Student: Which surface of the target does the binder cover? The target is a DUF3303 domain-containing protein from a Nitrososphaeria archaeon, and the binder is a nanobody, numbered sequentially along its chain.

Target: MSSEIFEKRFLIWGLVIDQPNIIEKIAGTVRRSPKLFQLARLYYSSTGEDGKALFYVEIKSNEKNAQRLATIYENYVEVLKVWWKELDREEIYSSLRR

Starting nanobody: EVQLVESGGGLVQPGGSLRLSCAASGFKLSSQVYSWVRQAPGKGLEWVAVIQLNGKNTDYVDSVKGRFTISRDNAKKSLYLQMNSLRAEDTAVYYCARVRGPGLFKGFDFSVRGQGTLVTVSS

The two are predicted to dock like this:
Amino acid sequence: MSSEIFEKRFLIWGLVIDQPNIIEKIAGTVRRSPKLFQLARLYYSSTGEDGKALFYVEIKSNEKNAQRLATIYENYVEVLKVWWKELDREEIYSSLRR
Amino acid sequence: EVQLVESGGGLVQPGGSLRLSCAASGFKLSSQVYSWVRQAPGKGLEWVAVIQLNGKNTDYVDSVKGRFTISRDNAKKSLYLQMNSLRAEDTAVYYCARVRGPGLFKGFDFSVRGQGTLVTVSS
């Protein structure tokens, strides 16, 4: 695989309806496409509000693939909102310290 | 490094309108999330609105929903906050800030921001 594909880190995060299979959908979308994404971090937590949850997915990839992943997530019926951004070096180092 | 410059603040009466602008420079990126945040006198920073620059998602703190509109012009690397039906509690220094790390509505990390622009709502 080209090292250029995996040179950058992206964060995709959002709000979902907290149903039993949503974690499998979020993680599986990334893990089934290892040529496009390398999973770096996954976080899922209830908001404490009416059956909703936050998710965070950190990947190594490129901008095109990160946008595609966000679009795929937006199309799941359980997913209410999805955001994404590129992580800079300082954000990556801060995340690792935790 | 991104540099952010806010403008458009001023003195306005309750019920009035202002349009804030934020110009980003020194960086060519479109895959970022930016927000307007404000700091009322003697208070901490509060998120006001957030926008995905290369997407269509926006969001607002409840107290400004229906009154404020965030928008962007990606070609000019600028974002805007249209503020209508202003109230005394909207008085604050408003900052344009790049969002760092994850957050949803309220949890964004404001590590990159401009100098701010003062909005005073007073009769």

Tutor: The site spans several strands and neighbouring helices, mixing aromatic, aliphatic and charged side chains. Every complex here is modelled and every binding outcome predicted, with nothing measured.

Student: Round one combines Ile51→Thr in CDR2 with Pro102→Gly in CDR3. Is it worth pursuing for binding?

Tutor: No, it is predicted to bind worse. Neither it nor the starting design has a reliable placement on the target, so contacts cannot say why.

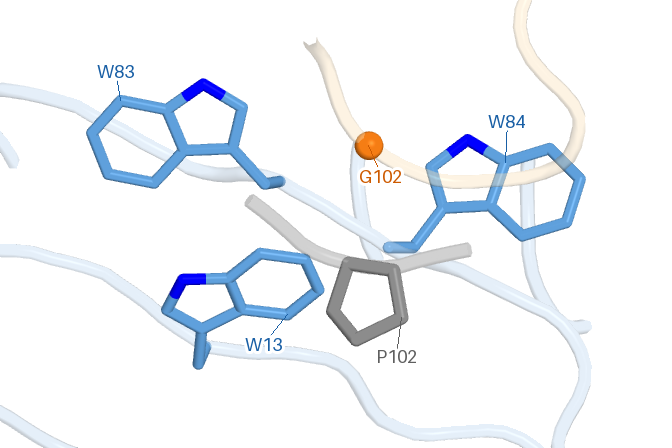
Pro102→Gly, with the old residue gray, the new one orange, and target Trp13, Trp83 and Trp84 blue. Only one of the repeated predictions is pictured each time, with dashes for its possible hydrogen bonds; the text follows the consensus of the predictions, so the two can differ.

Student: Should Gln52→Leu with Asn54→Tyr, both in CDR2, count as a gain of binding?

Tutor: No, it loses predicted binding. Two amides give way to more hydrophobic groups, but the docking remains too uncertain to interpret.

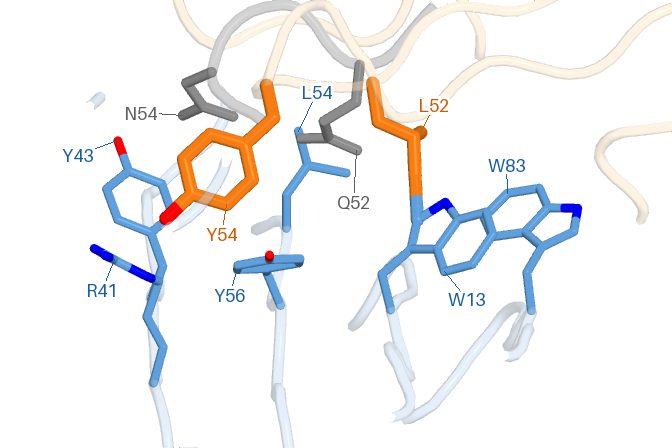
Gln52→Leu and Asn54→Tyr, with target Trp13, Tyr43, Tyr56 and Trp83.

Student: Does Gln52→Leu strengthen binding when paired with Thr58→Trp, also in CDR2?

Tutor: No, modelled binding gets weaker, again without trustworthy contacts to explain it. The starting design stays.

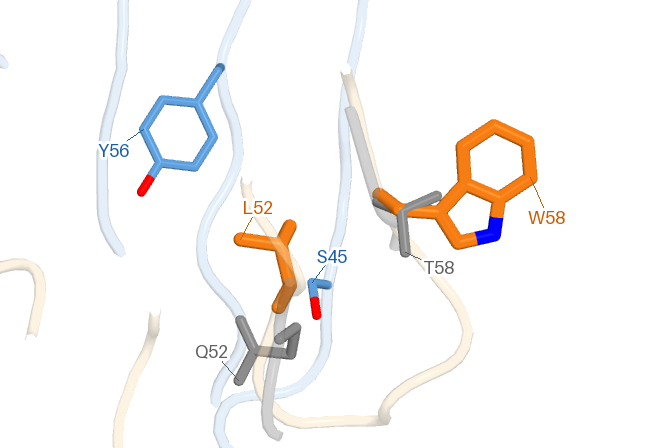
Gln52→Leu and Thr58→Trp, with target Ser45 and Tyr56.

Student: Compare Arg100→Asp plus Phe108→Tyr, in CDR3, with the starting design. Which binds more tightly?

Tutor: The starting design, by prediction. The mutations reverse a charge and add a hydroxyl, but without a settled complex the cause stays open.

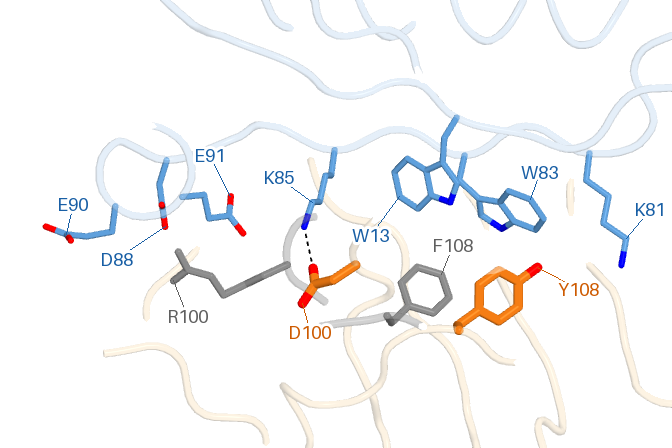
Arg100→Asp and Phe108→Tyr, with target Trp13, Trp83, Lys85 and Glu91.

Student: After Gly101→Ile and Leu104→Tyr in CDR3, does the binder attach better?

Tutor: Yes, it is predicted to attach better, and this becomes the best design so far. A credible binding arrangement appears, with Ile101 against target Leu87 and Glu91, and Tyr104 against target Tyr43 and Tyr56. Isoleucine supplies nonpolar surface that glycine lacks, and tyrosine suits aromatic neighbours, so either could contribute.

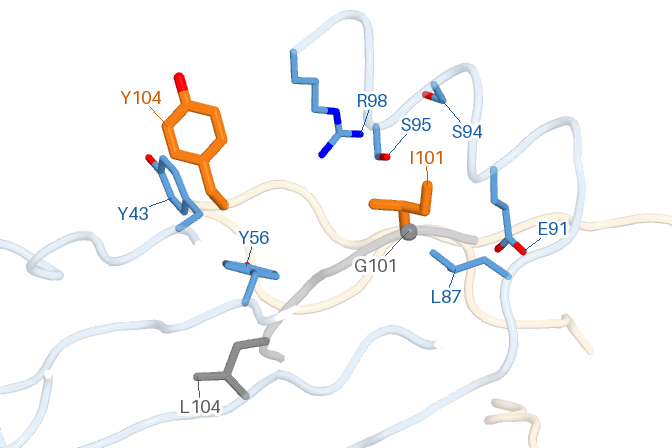
Gly101→Ile and Leu104→Tyr, with target Tyr43, Tyr56, Leu87 and Glu91.

Student: How does Ser31→Asp in CDR1 with Val99→Tyr in CDR3 compare with that design in affinity?

Tutor: Its predicted affinity falls far short, and its placement becomes unreliable. Ser31 sits against target Glu63 and Trp84 and pairs backbones with target Glu86, so aspartate may be repelled by those acids. Val99 only grazes target Trp13, Lys85 and Glu91, where tyrosine might not fit.

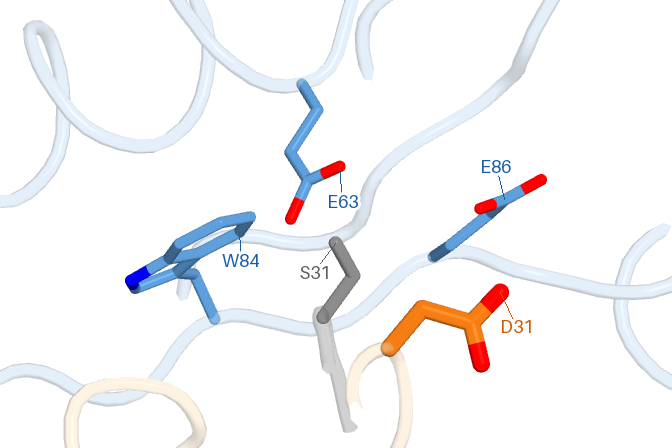
Ser31→Asp, with target Glu63, Trp84 and Glu86.

Student: Is Ser30→Arg in CDR1 with Gly107→Met in CDR3 worth pursuing?

Tutor: Yes, it is predicted to bind better, and both mutations carry forward. Gly107 has no lasting contact, whereas Met107 rests on target Gly14 and Leu15 and makes a backbone hydrogen bond to target Trp13. The backbone of binder Lys106 also gains a bond to target Tyr56. Position 30 only brushes target Glu63 either way, so methionine seems the likelier contributor.

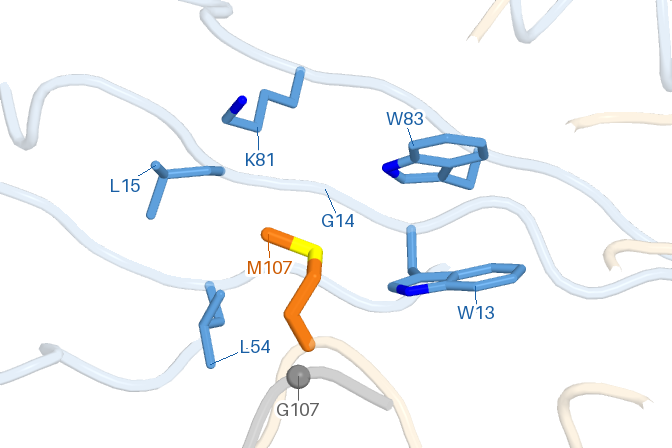
Gly107→Met, with target Trp13, Gly14 and Leu15.

Student: Is Arg100→Ala with Tyr104→Leu a gain-of-binding variant?

Tutor: No, the predicted effect is neutral, and it is not kept. Arg100 hardly reaches target Glu90 and Glu91, so alanine has little to lose. Leu104 retains target Tyr43 but gives up target Tyr56 and Arg98, while the binder's own Arg98 gains a salt bridge to target Glu91. This hints that Ile101 matters more than Tyr104 in round five.

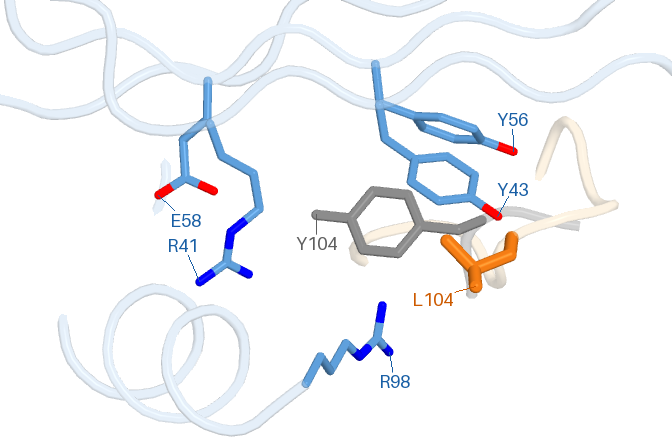
Tyr104→Leu, with target Tyr43, Tyr56 and Arg98.

Student: Do Tyr104→Asn and Phe108→Asn strengthen binding?

Tutor: No, computed binding gets weaker. Tyr104 lies against target Tyr43, Tyr56 and Arg98, and Phe108 against target Trp83, but neither asparagine holds a contact. Binder Lys106 also loses its bond to target Tyr56. Small polar amides probably cover this aromatic surface poorly.

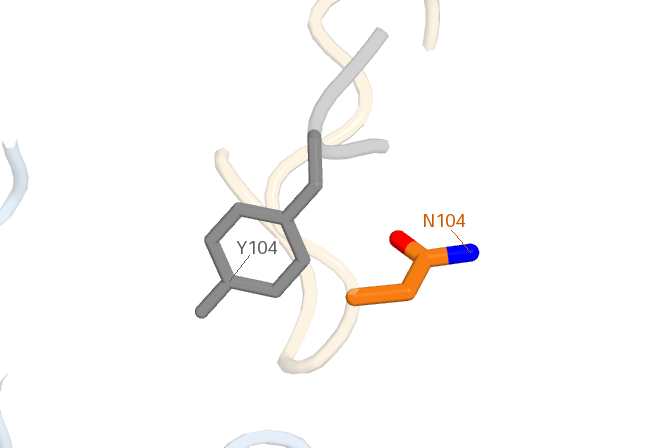
Tyr104→Asn, with the old binder laid onto the new pose.

Student: Which binds more tightly, the CDR1 variant with Ser31→His and Gln32→Glu, or the best design so far?

Tutor: The best design so far, by a wide predicted margin. His31 keeps the backbone pairing with target Glu86 but loses serine's hydrogen bond to target Glu63 and its packing with target Trp84. Glu32 trades a bond to the backbone of target Glu86 for a salt bridge with target Lys85. The new charge pair apparently cannot replace the close polar fit.

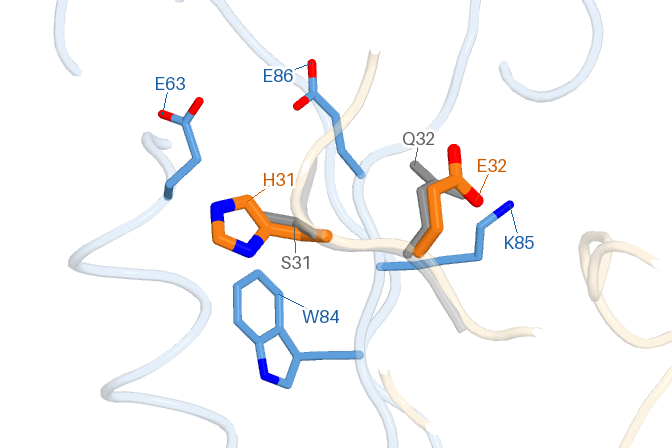
Ser31→His and Gln32→Glu, with target Glu63, Trp84, Lys85 and Glu86.

Student: With Leu53→Gly and Asn57→Arg in CDR2, does the binder attach better?

Tutor: Yes, it attaches better in the model and becomes the best design so far. Asn57 hydrogen-bonds to target Glu74, whereas arginine forms a salt bridge with it. Arg57 keeps the bond to the backbone of target Val82 and the contact with target Trp83, and adds packing against that valine. A long, positive side chain seems well suited here. Position 53 makes no steady contact before or after, though glycine could help by altering the loop.

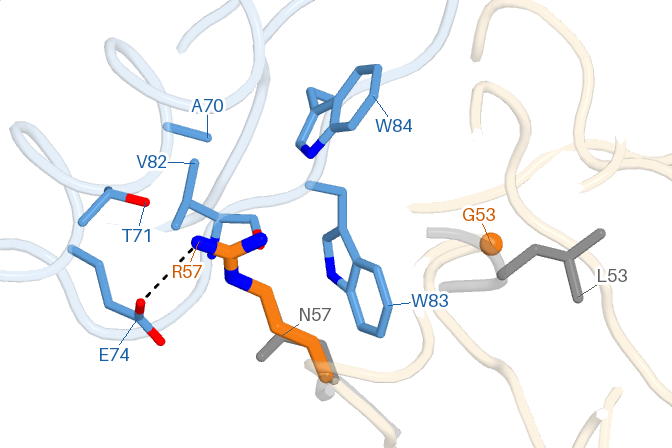
Asn57→Arg and Leu53→Gly, with target Glu74, Val82 and Trp83.

Student: How does Pro102→Tyr with Gly103→Asn compare in affinity?

Tutor: It is predicted to fall short. Pro102 nestles among target Leu11, Trp13 and Tyr56, and the Gly103 backbone bonds to that tyrosine. Their replacements meet target Ser94 and Arg98 instead, and binder Ile101 leaves target Leu87. Proline and glycine may shape a turn that the larger residues cannot reproduce.

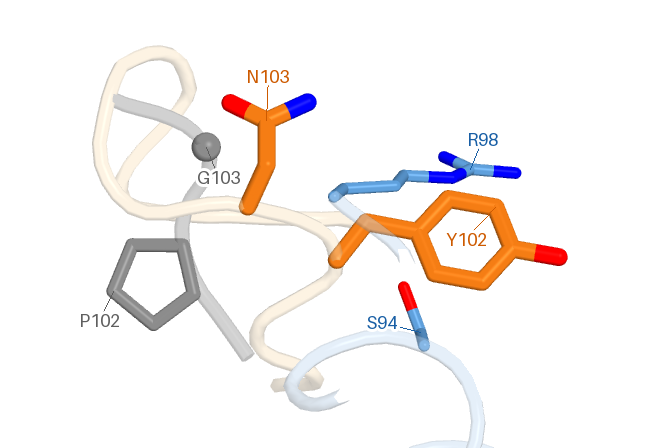
Pro102→Tyr and Gly103→Asn, with target Ser94 and Arg98.

Student: Is Lys28→Tyr with Gln32→Tyr, in CDR1, worth pursuing?

Tutor: No, predicted binding is far worse, with no dependable docking. Lys28 forms a salt bridge with target Glu86, despite lying near the like-charged target Lys8. Gln32 hydrogen-bonds to target Lys85 and the backbone of target Glu86. Bulky, uncharged rings probably disrupt this network.

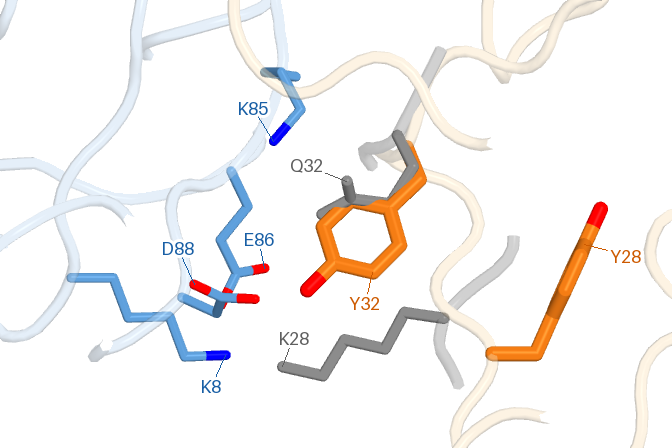
Lys28→Tyr and Gln32→Tyr, with target Lys8, Lys85 and Glu86.

Student: Should Tyr104→Glu with Phe108→Val be considered a gain?

Tutor: No, it brings a large predicted loss. Phe108 lies against target Trp13 and Trp83, while valine engages neither, and binder Val99 and Ile101 lose packing too. Position 104 merely skims target Tyr56 before and target Leu54 after. The missing phenylalanine is therefore the stronger suspect, although the added charge may also hurt.

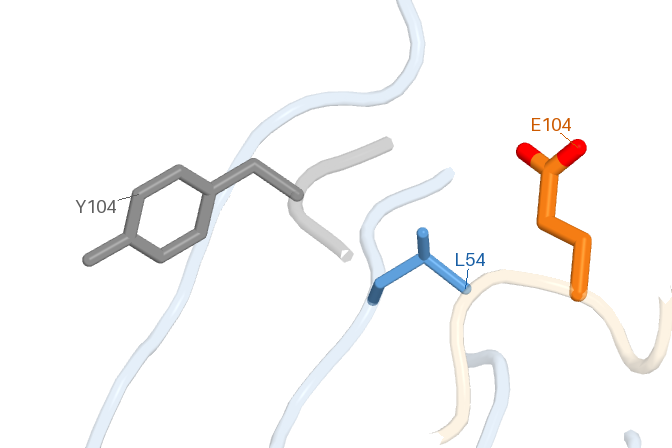
Tyr104→Glu, with target Leu54.

Student: Does Val33→Tyr in CDR1 with Arg57→Met in CDR2 strengthen binding?

Tutor: No, predicted binding gets much weaker, and the binder's position becomes uncertain. Val33 fits against target Trp13 and Trp83, where tyrosine may be too large. Methionine's side chain cannot replace arginine's salt bridge to target Glu74 or its hydrogen bond to target Val82. Either mutation could be responsible.

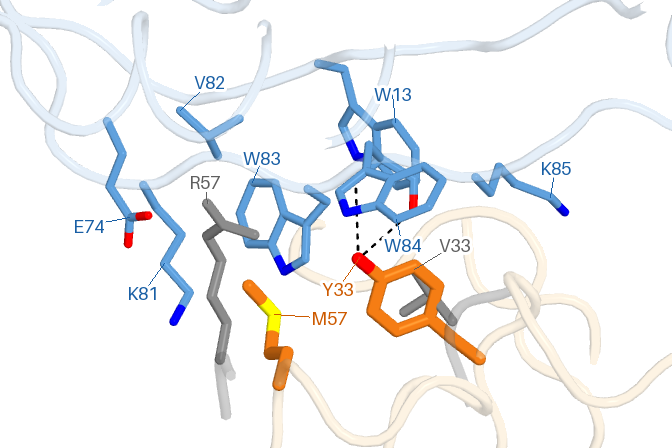
Val33→Tyr and Arg57→Met, with target Trp13, Glu74, Val82 and Trp83.

Student: Compare Arg100→Gly plus Tyr104→Pro with the best design so far. Which binds more tightly?

Tutor: Neither; the predictions look equivalent, so the design stays unchanged. Position 100 remains at the fringe. Pro104 replaces a glancing contact with target Tyr56 by packing against target Tyr43 and making a backbone hydrogen bond with target Ser45. Binder Arg98 gains a salt bridge to target Glu91, while Phe108 loses target Trp13, so these changes may offset each other.

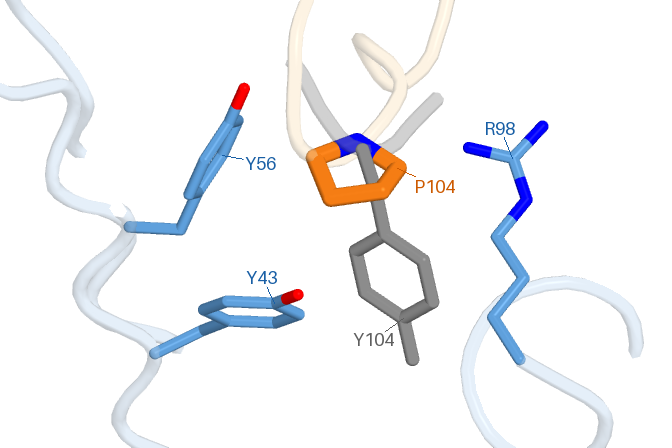
Tyr104→Pro, with target Tyr43, Tyr56 and Arg98.

Student: After Arg30→Ser and Met107→Leu, does the binder attach better?

Tutor: No, it is expected to attach about as before, and neither mutation is kept. Arg30, which by now forms a salt bridge with target Glu63, gives way to a serine that hydrogen-bonds there. Leu107 preserves the backbone bond to target Trp13 and the contact with target Gly14, and also reaches target Leu54. Each seems an adequate substitute.

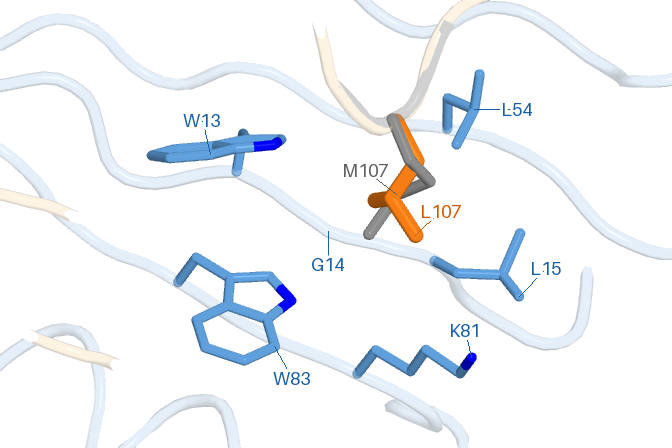
Met107→Leu, with target Trp13, Gly14 and Leu54.

Student: How does Val33→Tyr with Pro102→Ile compare in affinity?

Tutor: It falls far short in the predictions. Tyr33 keeps target Trp13 and Trp83 and adds target Trp84 and Lys85, but the binder shifts. Ile102 leaves proline's hydrophobic patch and only grazes target Ser94. Binder Arg30 loses its salt bridge to target Glu63, and Ser31 its backbone pairing with target Glu86. Extra contacts at one position can accompany a poorer overall fit.

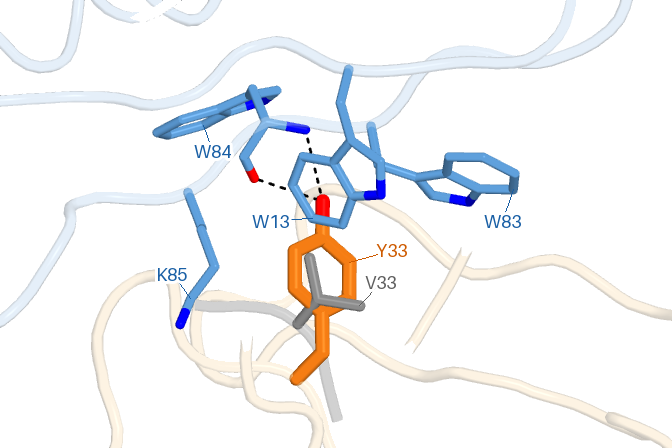
Val33→Tyr, with target Trp13, Trp83, Trp84 and Lys85.

Student: Is Ile101→Tyr with Pro102→Met worth pursuing?

Tutor: No, it is predicted to bind far worse and has no convincing placement. The mutations remove isoleucine from target Leu87 and Glu91, and proline from target Leu11, Trp13 and Tyr56. Added bulk or lost rigidity may unseat the loop.

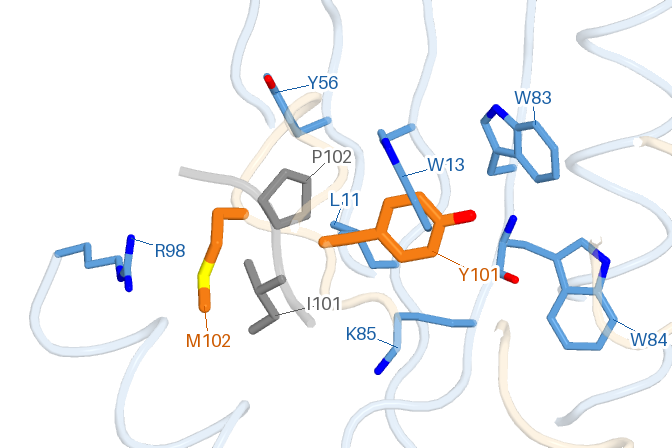
Ile101→Tyr and Pro102→Met, with target Leu11, Trp13 and Tyr56.

Student: Which design is best overall?

Tutor: The one from round eleven, carrying Ser30→Arg, Leu53→Gly, Asn57→Arg, Gly101→Ile, Leu104→Tyr and Gly107→Met. It is predicted to bind far better than the start, with a confidently modelled interface.

Final nanobody: EVQLVESGGGLVQPGGSLRLSCAASGFKLRSQVYSWVRQAPGKGLEWVAVIQGNGKRTDYVDSVKGRFTISRDNAKKSLYLQMNSLRAEDTAVYYCARVRIPGYFKMFDFSVRGQGTLVTVSS

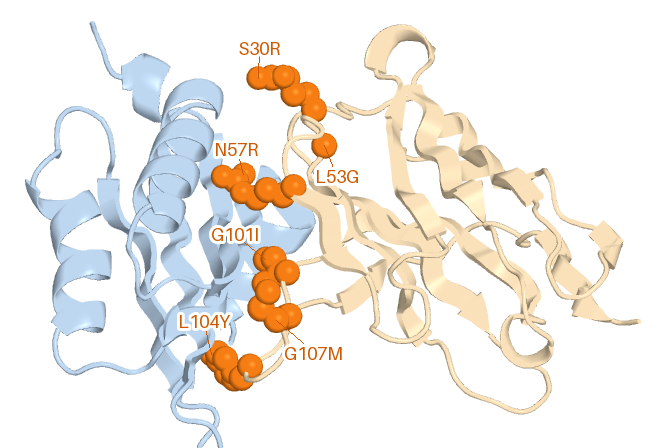
The whole final complex, with the target pale blue, the binder pale orange and side chains that differ from the start as orange spheres.

Student: What does this target want from a binder?

Tutor: The predictions favor hydrophobic cover over its strands: compact Val33 and aromatic Phe108 on target Trp13 and Trp83, and Pro102 among target Leu11, Trp13 and Tyr56, followed by Gly103. They also favor isoleucine at binder position 101, beside target Leu87, and methionine or leucine at 107, beside target Gly14.

Around that core they favor matched polar groups. Binder Lys28, small Ser31 and Gln32 hold target Glu86, Arg57 pairs with target Glu74, and Asp59 with target Lys81. Binder positions 30, 100 and 104 look more tolerant.

They disfavor bulky or acidic replacements at binder positions 31 and 32, tyrosine at 33, replacing Pro102, and shrinking Phe108. Because the mutations come in pairs, each single-position preference remains an inference.